# Reshaping a minibinder against a bacterial CoA-binding protein

The target was a CoA-binding protein from a Gammaproteobacteria bacterium, or possibly one domain of it. Its site combined a strand, a short helix and neighbouring loops.

Target sequence: MALSVAIIGASHKAQRYAYKAQVMLMDYKHTVFPVSGNGREILGVEGYNSIKQITHPVDTVTFYLNAGLHENIKQDVLSIKPRRIIFNPGTESTKLEQFYQQHGIETLEACTLVMLRTDQFE

Starting binder, 87 residues: MSLEEKLDRLVRVLEEFFRRRGIEVKAGYNIFPGGYVVIMIGLRHRGRRSRIMIMYDARRHEILSFKLNGEEVPGEEVKRIVRRVLR

A model of the two together, with the target as the first chain:
């Protein structure tokens, strides 16, 4: 099933896991919305410098941004009302997970690449 | 045998372990710089999904964390498999 996915901490650098995740998400035919500090285009897909700029429904938000930086934008993430948020390895925060859960948003501690490779992304 | 070969074997062993118990399973891994490995086991049982996440230090042969649905748990049967196969 094709999902709409916002990538927070997106990167144009091929060595970064966010870049690898974007490649794989697109290979699996998901719609991607890369979000980064400069909002640059990545892999031919228009980018955003704030998640609030995404005017389409977003099913999943996958984070490649540390918890400290994530804290600064949590209200913006909440405002787009995703079904779920994925905390990739190194981005985990019990505090942020509880915040989203209290607003009815599912949180997952998971590796997006492994979810895709093992048919666990849905 | 390389770490990747051992991890491929581990996935097969873990999948068989859960399958024999009537649990639908898909396992995978990712190797990060510095020899850190994330092993992820997706489970489905009675329509419910759950996920085991194991952080493993391949240089020290040490399980750094074992979480079920984000909660640290003992996980001793699975840990024993991990230690045996990756040794």

The binder presented a four-stranded sheet to the target's nonpolar Tyr17, Pro89, Ala110, Val114 and Met115, with salt bridges to Glu109 and Asp119. All structures and outcomes here were computed, and none was confirmed by experiment.

## 1. Y36L, H45F and G70N

The predicted effect of Y36L, H45F and G70N on binding was favorable, making this variant the current lead. Loop residue Gly70 had only grazed target Glu109, whereas Asn70 rested against it and hydrogen-bonded to the Thr107 and Glu109 backbone. Binder Arg51 also gained a bond to that backbone. Positions 36 and 45 made no lasting contact, so Asn70 was the likeliest contributor, though it was not tested alone.

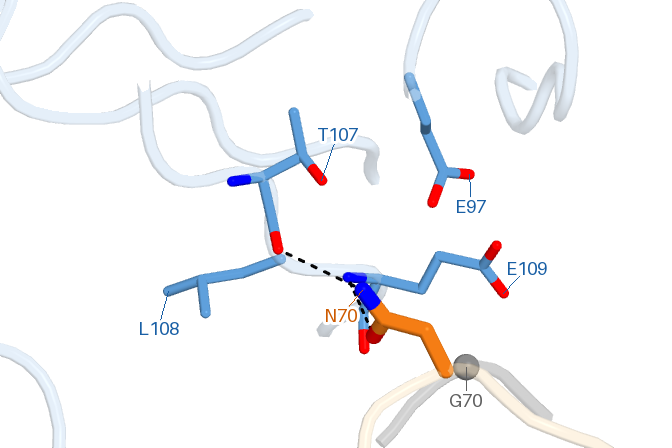
G70N near target Thr107 and Glu109, with the old side chain gray, the new one orange and target residues blue. Throughout, dashed lines are the polar contacts of just the one model drawn; the text follows the consensus of the predictions, so the two can differ.

## 2. M40L

The M40L variant was expected to lose much affinity and was dropped. On the second strand, Met40 had covered target Ala110, Cys111, Val114 and Met115. The shorter, branched leucine reached Gln120 but gave up Ala110 and Cys111, perhaps leaving the patch incompletely covered.

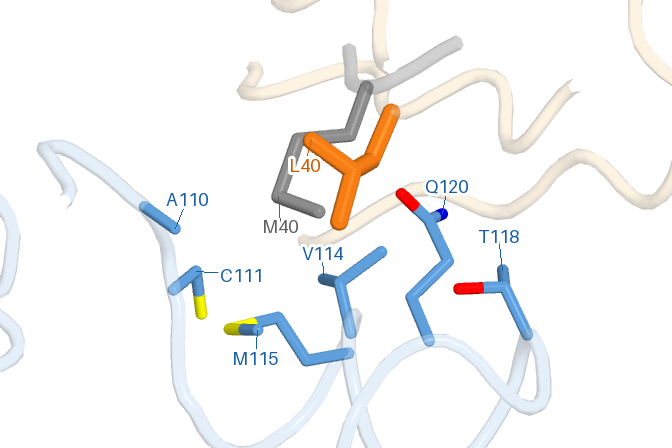
M40L among target Ala110, Cys111, Val114 and Met115.

## 3. A27Y and K67M

According to the prediction, the variant with A27Y and K67M bound far worse than the current lead, and it could not be placed reliably. Methionine could not preserve Lys67's salt bridge to target Glu109, while tyrosine may have crowded target Thr118, which Ala27 had just brushed.

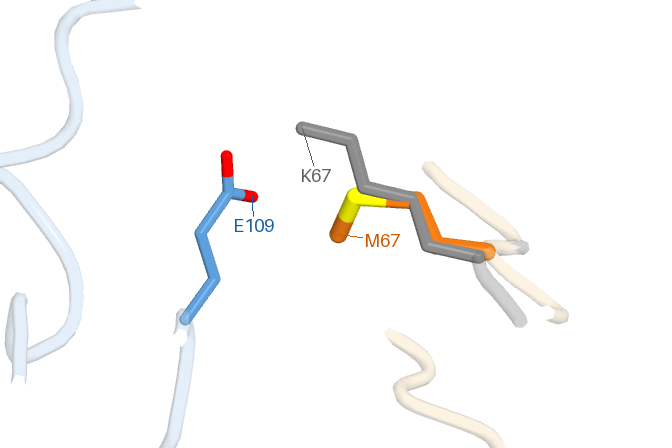
K67M beside target Glu109, superimposed on the earlier pose.

## 4. Y29W and H61K

The computed effect of Y29W and H61K was favorable, and both were kept. On the first strand, Trp29 retained tyrosine's backbone hydrogen bond to target Arg117, and position 61 stayed out of the interface. Binder Met40 lost target Cys111. These contacts did not explain the gain.

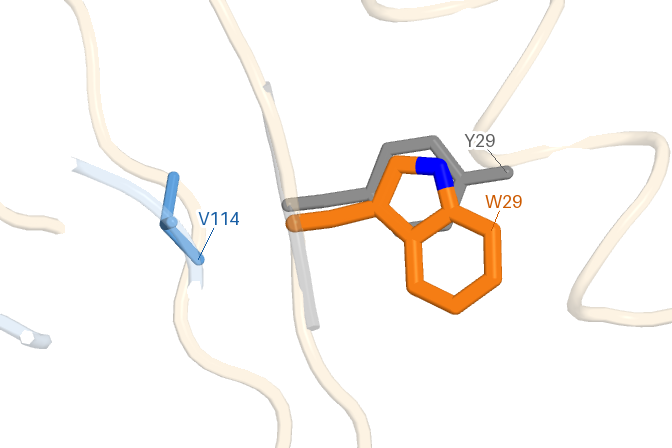
Y29W near target Val114.

## 5. W29Y and R51F

The variant with W29Y and R51F was predicted to lose considerable affinity. On the third strand, Arg51 had lain against target Leu108 and Ala110 and bonded to the Glu109 backbone. Phenylalanine met Leu108 and Gln120, but its ring could not donate that bond. Position 29 kept its backbone bond, although undoing the tryptophan may also have cost something.

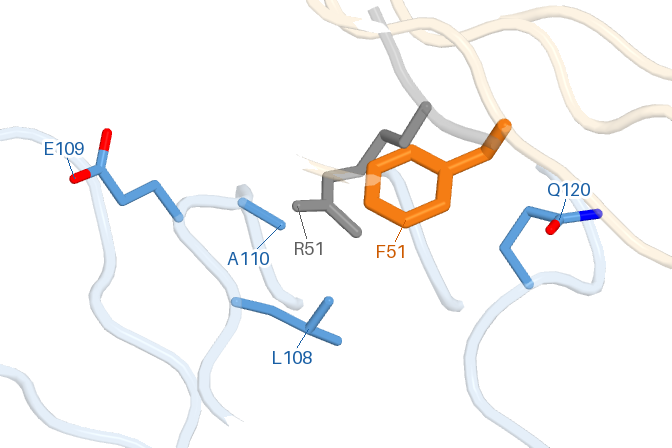
R51F with target Leu108, Glu109 and Gln120.

## 6. W29T and N70F

As modelled, the variant with W29T and N70F bound far worse than the current lead. Thr29 still bonded to target Arg117, but Phe70, lacking an amide, let go of target Thr107 and Glu109. Binder Asn30 also lost its bond to Arg117. The result fitted a useful role for Asn70 without isolating it.

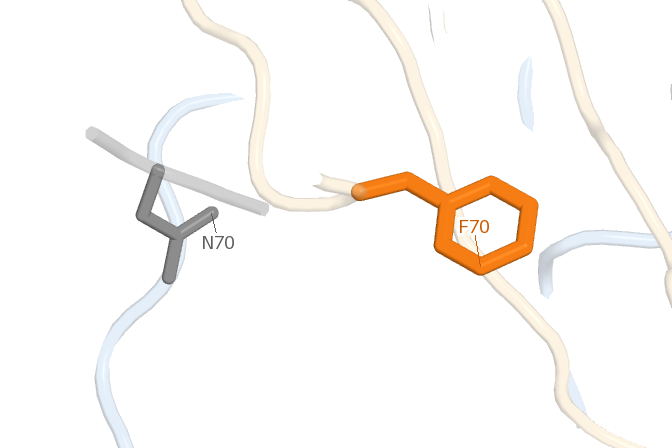
N70F, with the earlier binder superimposed on the new pose.

## 7. M40L

The predicted effect of M40L on the current lead was favorable, and it was retained. This time Leu40 held target Ala110, Val114 and Met115 while adding Gln120, and binder Met53 gained target Pro89. Only Y29W and H61K distinguished this variant from the second, so they may have shifted the sheet enough for leucine to fit.

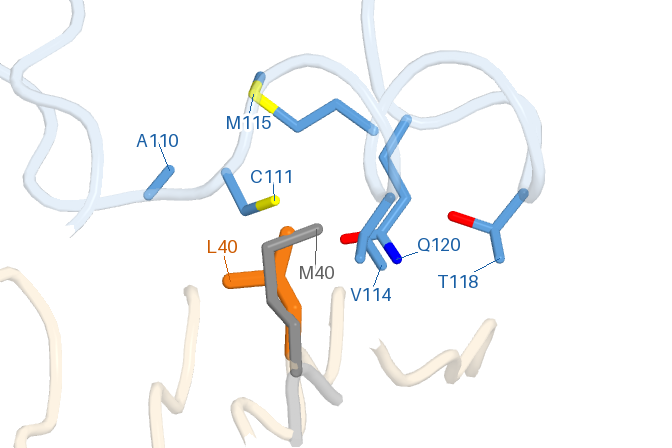
M40L among target Ala110, Val114, Met115 and Gln120.

## 8. M55H

The M55H variant was expected to lose much affinity and was set aside. Met55, on the third strand, had skimmed target Pro89 and Glu92, and histidine skimmed only Glu92. Farther away, binder Lys26 and Gly42 lost backbone bonds to target Gln120, and Leu40 lost target Ala110. A rigid, polar ring in place of a flexible chain may have unseated the sheet.

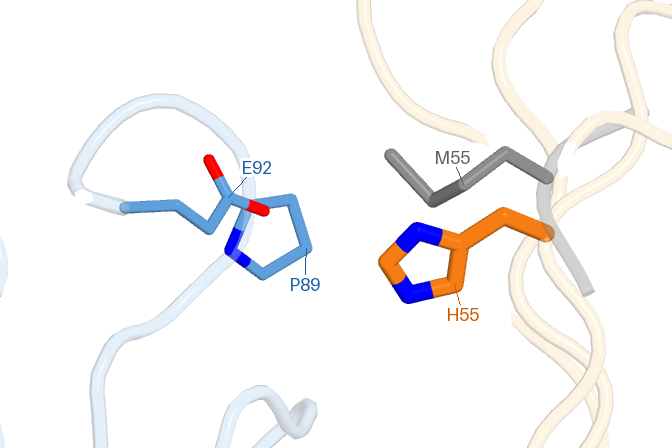
M55H near target Pro89 and Glu92.

## 9. K26E, L40R and R51Q

According to the prediction, the variant with K26E, L40R and R51Q bound far worse, with no dependable placement. Each replacement was suspect. Glu26 reversed the charge paired with target Asp119, Arg40 brought charge to the nonpolar patch around Val114, and Gln51 shortened the side chain that had reached the Glu109 backbone.

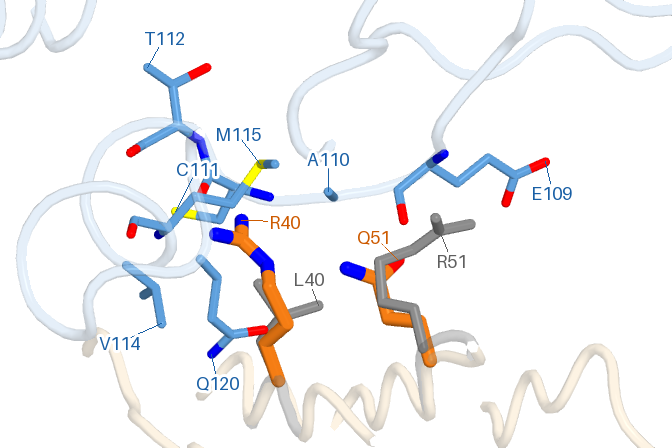
L40R and R51Q near target Glu109, Val114 and Met115, superimposed on the earlier pose.

## 10. I31P and M53L

The computed effect of I31P and M53L was strongly detrimental. Pro31 made a backbone bond to target Tyr17, which Ile31 had only brushed in the current lead. Leu53 kept target Ala110 but exchanged Pro89 for Glu109, a less natural partner for a hydrocarbon. Proline may also have strained the first strand.

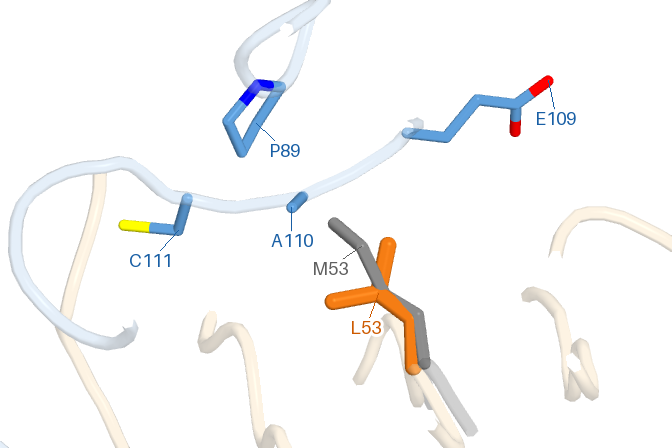
M53L with target Pro89, Glu109 and Ala110.

## 11. I31P and M55H

The variant with I31P and M55H was predicted to lose substantial affinity. Pro31 again bonded to target Tyr17, but binder Pro33 lost that ring and Val38 lost target Pro89. His55 lay marginally against target Glu109, and Lys26's backbone bond to target Gln120 disappeared, as with M55H alone.

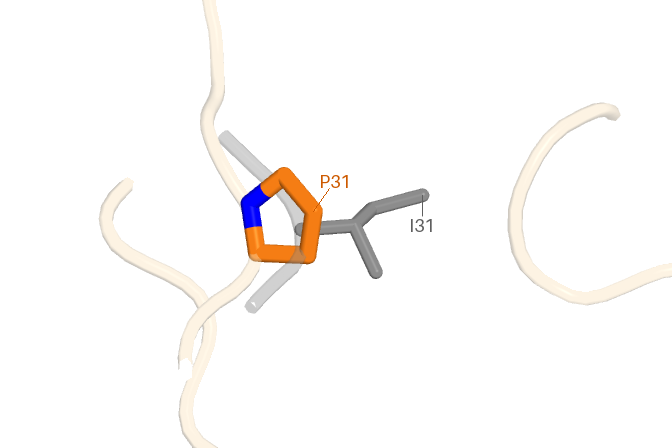
The binder around I31P.

## 12. A27L and F32R

As modelled, the variant with A27L and F32R bound far worse than the current lead, and its position was uncertain. Phe32 had lain against the rings of target Tyr17 and Pro89, a surface probably ill suited to arginine. Ala27 was again enlarged alongside another replacement, so crowding near target Thr118 remained only a possibility.

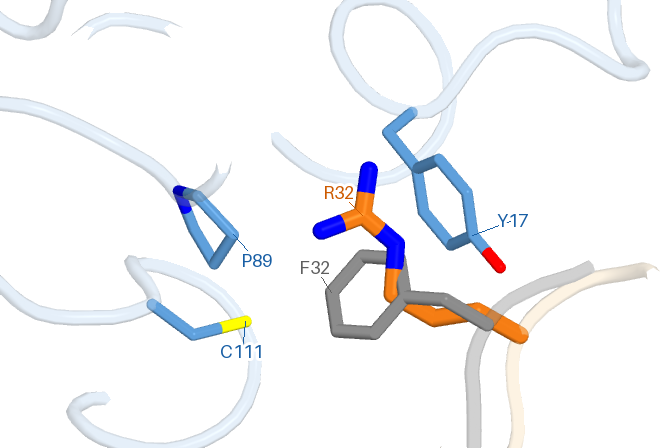
F32R near target Tyr17, Pro89 and Cys111.

## 13. V38A and M55H

The predicted effect of V38A and M55H was severely detrimental, and no trustworthy complex emerged. Val38, on the second strand, had rested on target Pro89. Trimming it while replacing Met55 plausibly removed nonpolar cover from that proline.

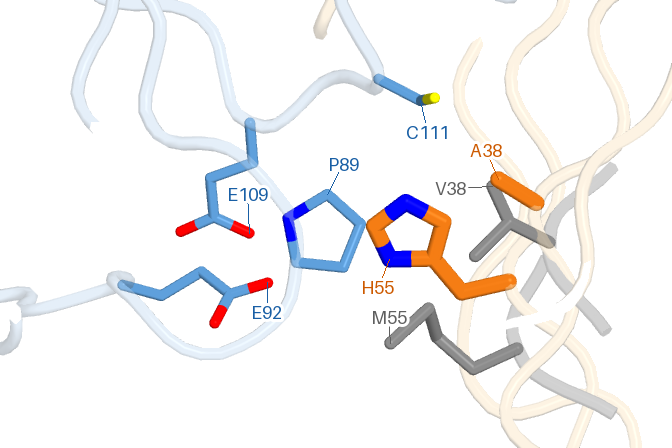
V38A and M55H near target Pro89 and Glu92.

## 14. V38A, M53L and M55H

The variant with V38A, M53L and M55H was expected to lose affinity. Ala38 and His55 only grazed target Pro89, while Leu53 left Pro89 and Ala110 for Glu109. Thinner packing fitted the loss, but did not explain why it was milder than without M53L.

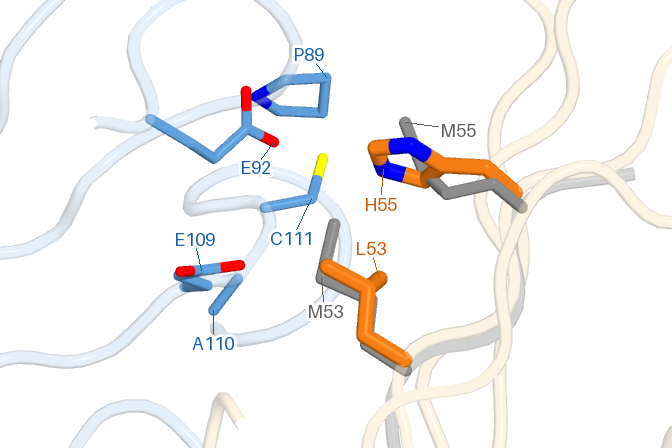
M53L and M55H with target Pro89, Glu92 and Glu109.

## 15. L36K and M55H

According to the prediction, the variant with L36K and M55H bound far worse. Position 36 still had no steady partner. His55 settled against target Glu109, but binder Lys26 and Asn30 lost their bonds to target Gln120 and Arg117, again suggesting a displaced sheet.

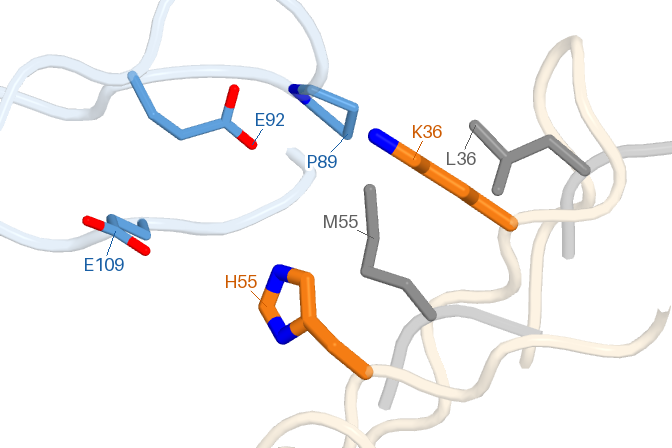
M55H and L36K with target Pro89, Glu92 and Glu109.

## 16. I31P, V38A and M55H

The modelled effect of I31P, V38A and M55H was strongly detrimental. Pro31 and His55 hydrogen-bonded to target Tyr17 and Glu92, respectively. These additions apparently could not offset Ala38's feeble contact with target Pro89 and the loss of backbone bonds to Gln120.

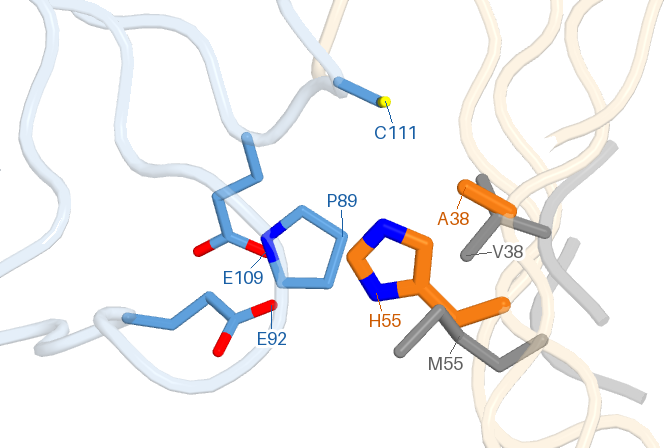
M55H and V38A near target Pro89, Glu92 and Cys111.

## 17. I31P, R49D and M55H

The variant with I31P, R49D and M55H was predicted to lose affinity. Arg49 had bonded to the backbone of target Glu122, whereas the short, acidic aspartate made no lasting contact. Pro31 bonded to target Tyr17, and His55 brushed target Glu92. Why the loss was smaller than without R49D remained unclear.

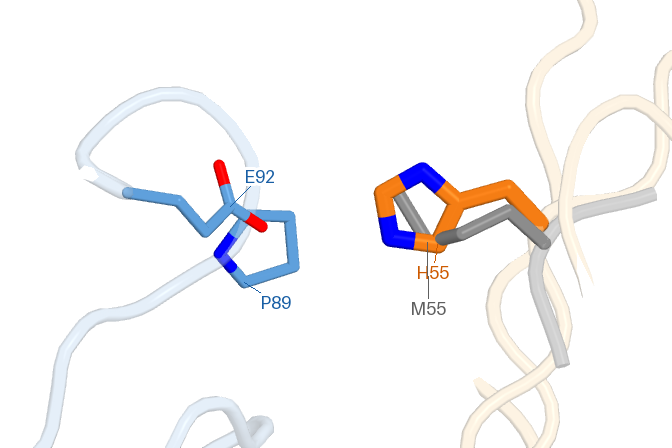
M55H beside target Pro89 and Glu92.

## What the target wants from a binder

The best design was variant 7, carrying Y29W, Y36L, M40L, H45F, H61K and G70N. It was predicted to bind far better than the start, through a confidently modelled interface.

Final sequence: MSLEEKLDRLVRVLEEFFRRRGIEVKAGWNIFPGGLVVILIGLRFRGRRSRIMIMYDARRKEILSFKLNNEEVPGEEVKRIVRRVLR

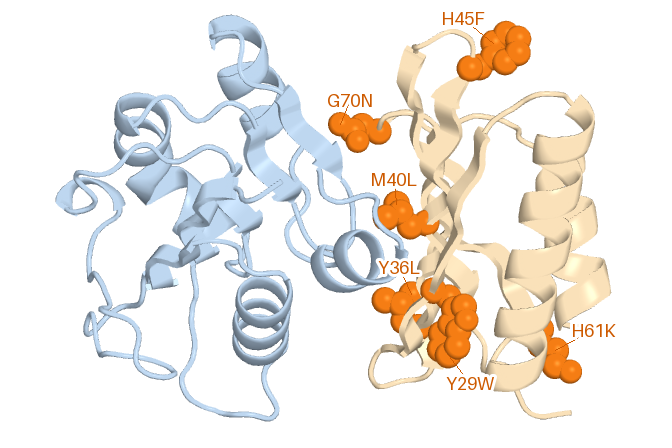
The final complex, with the target pale blue, the binder pale orange and replaced side chains as orange spheres.

The predictions favored a nonpolar centre on the binder: aromatic Phe32 with Pro33 against target Tyr17, Val38 and Met53 against Pro89, and Leu40 over Ala110, Val114 and Met115. Whether leucine or methionine suited position 40 depended on the rest of the binder.

Around that centre they favored polar anchors. Binder Lys26 and Lys67 paired with target Asp119 and Glu109, Asn30 bonded to Arg117, and Arg49, Arg51 and Asn70 engaged the target's backbone. The binder's own backbone held Arg117 through Trp29, and Gln120 through Lys26 and Gly42.

They disfavored histidine at position 55, even when it gained a hydrogen bond. On the weaker evidence of combined replacements, they also disfavored charge in the centre, nonpolar substitutes for the anchors, proline at position 31 and thinner cover over target Pro89.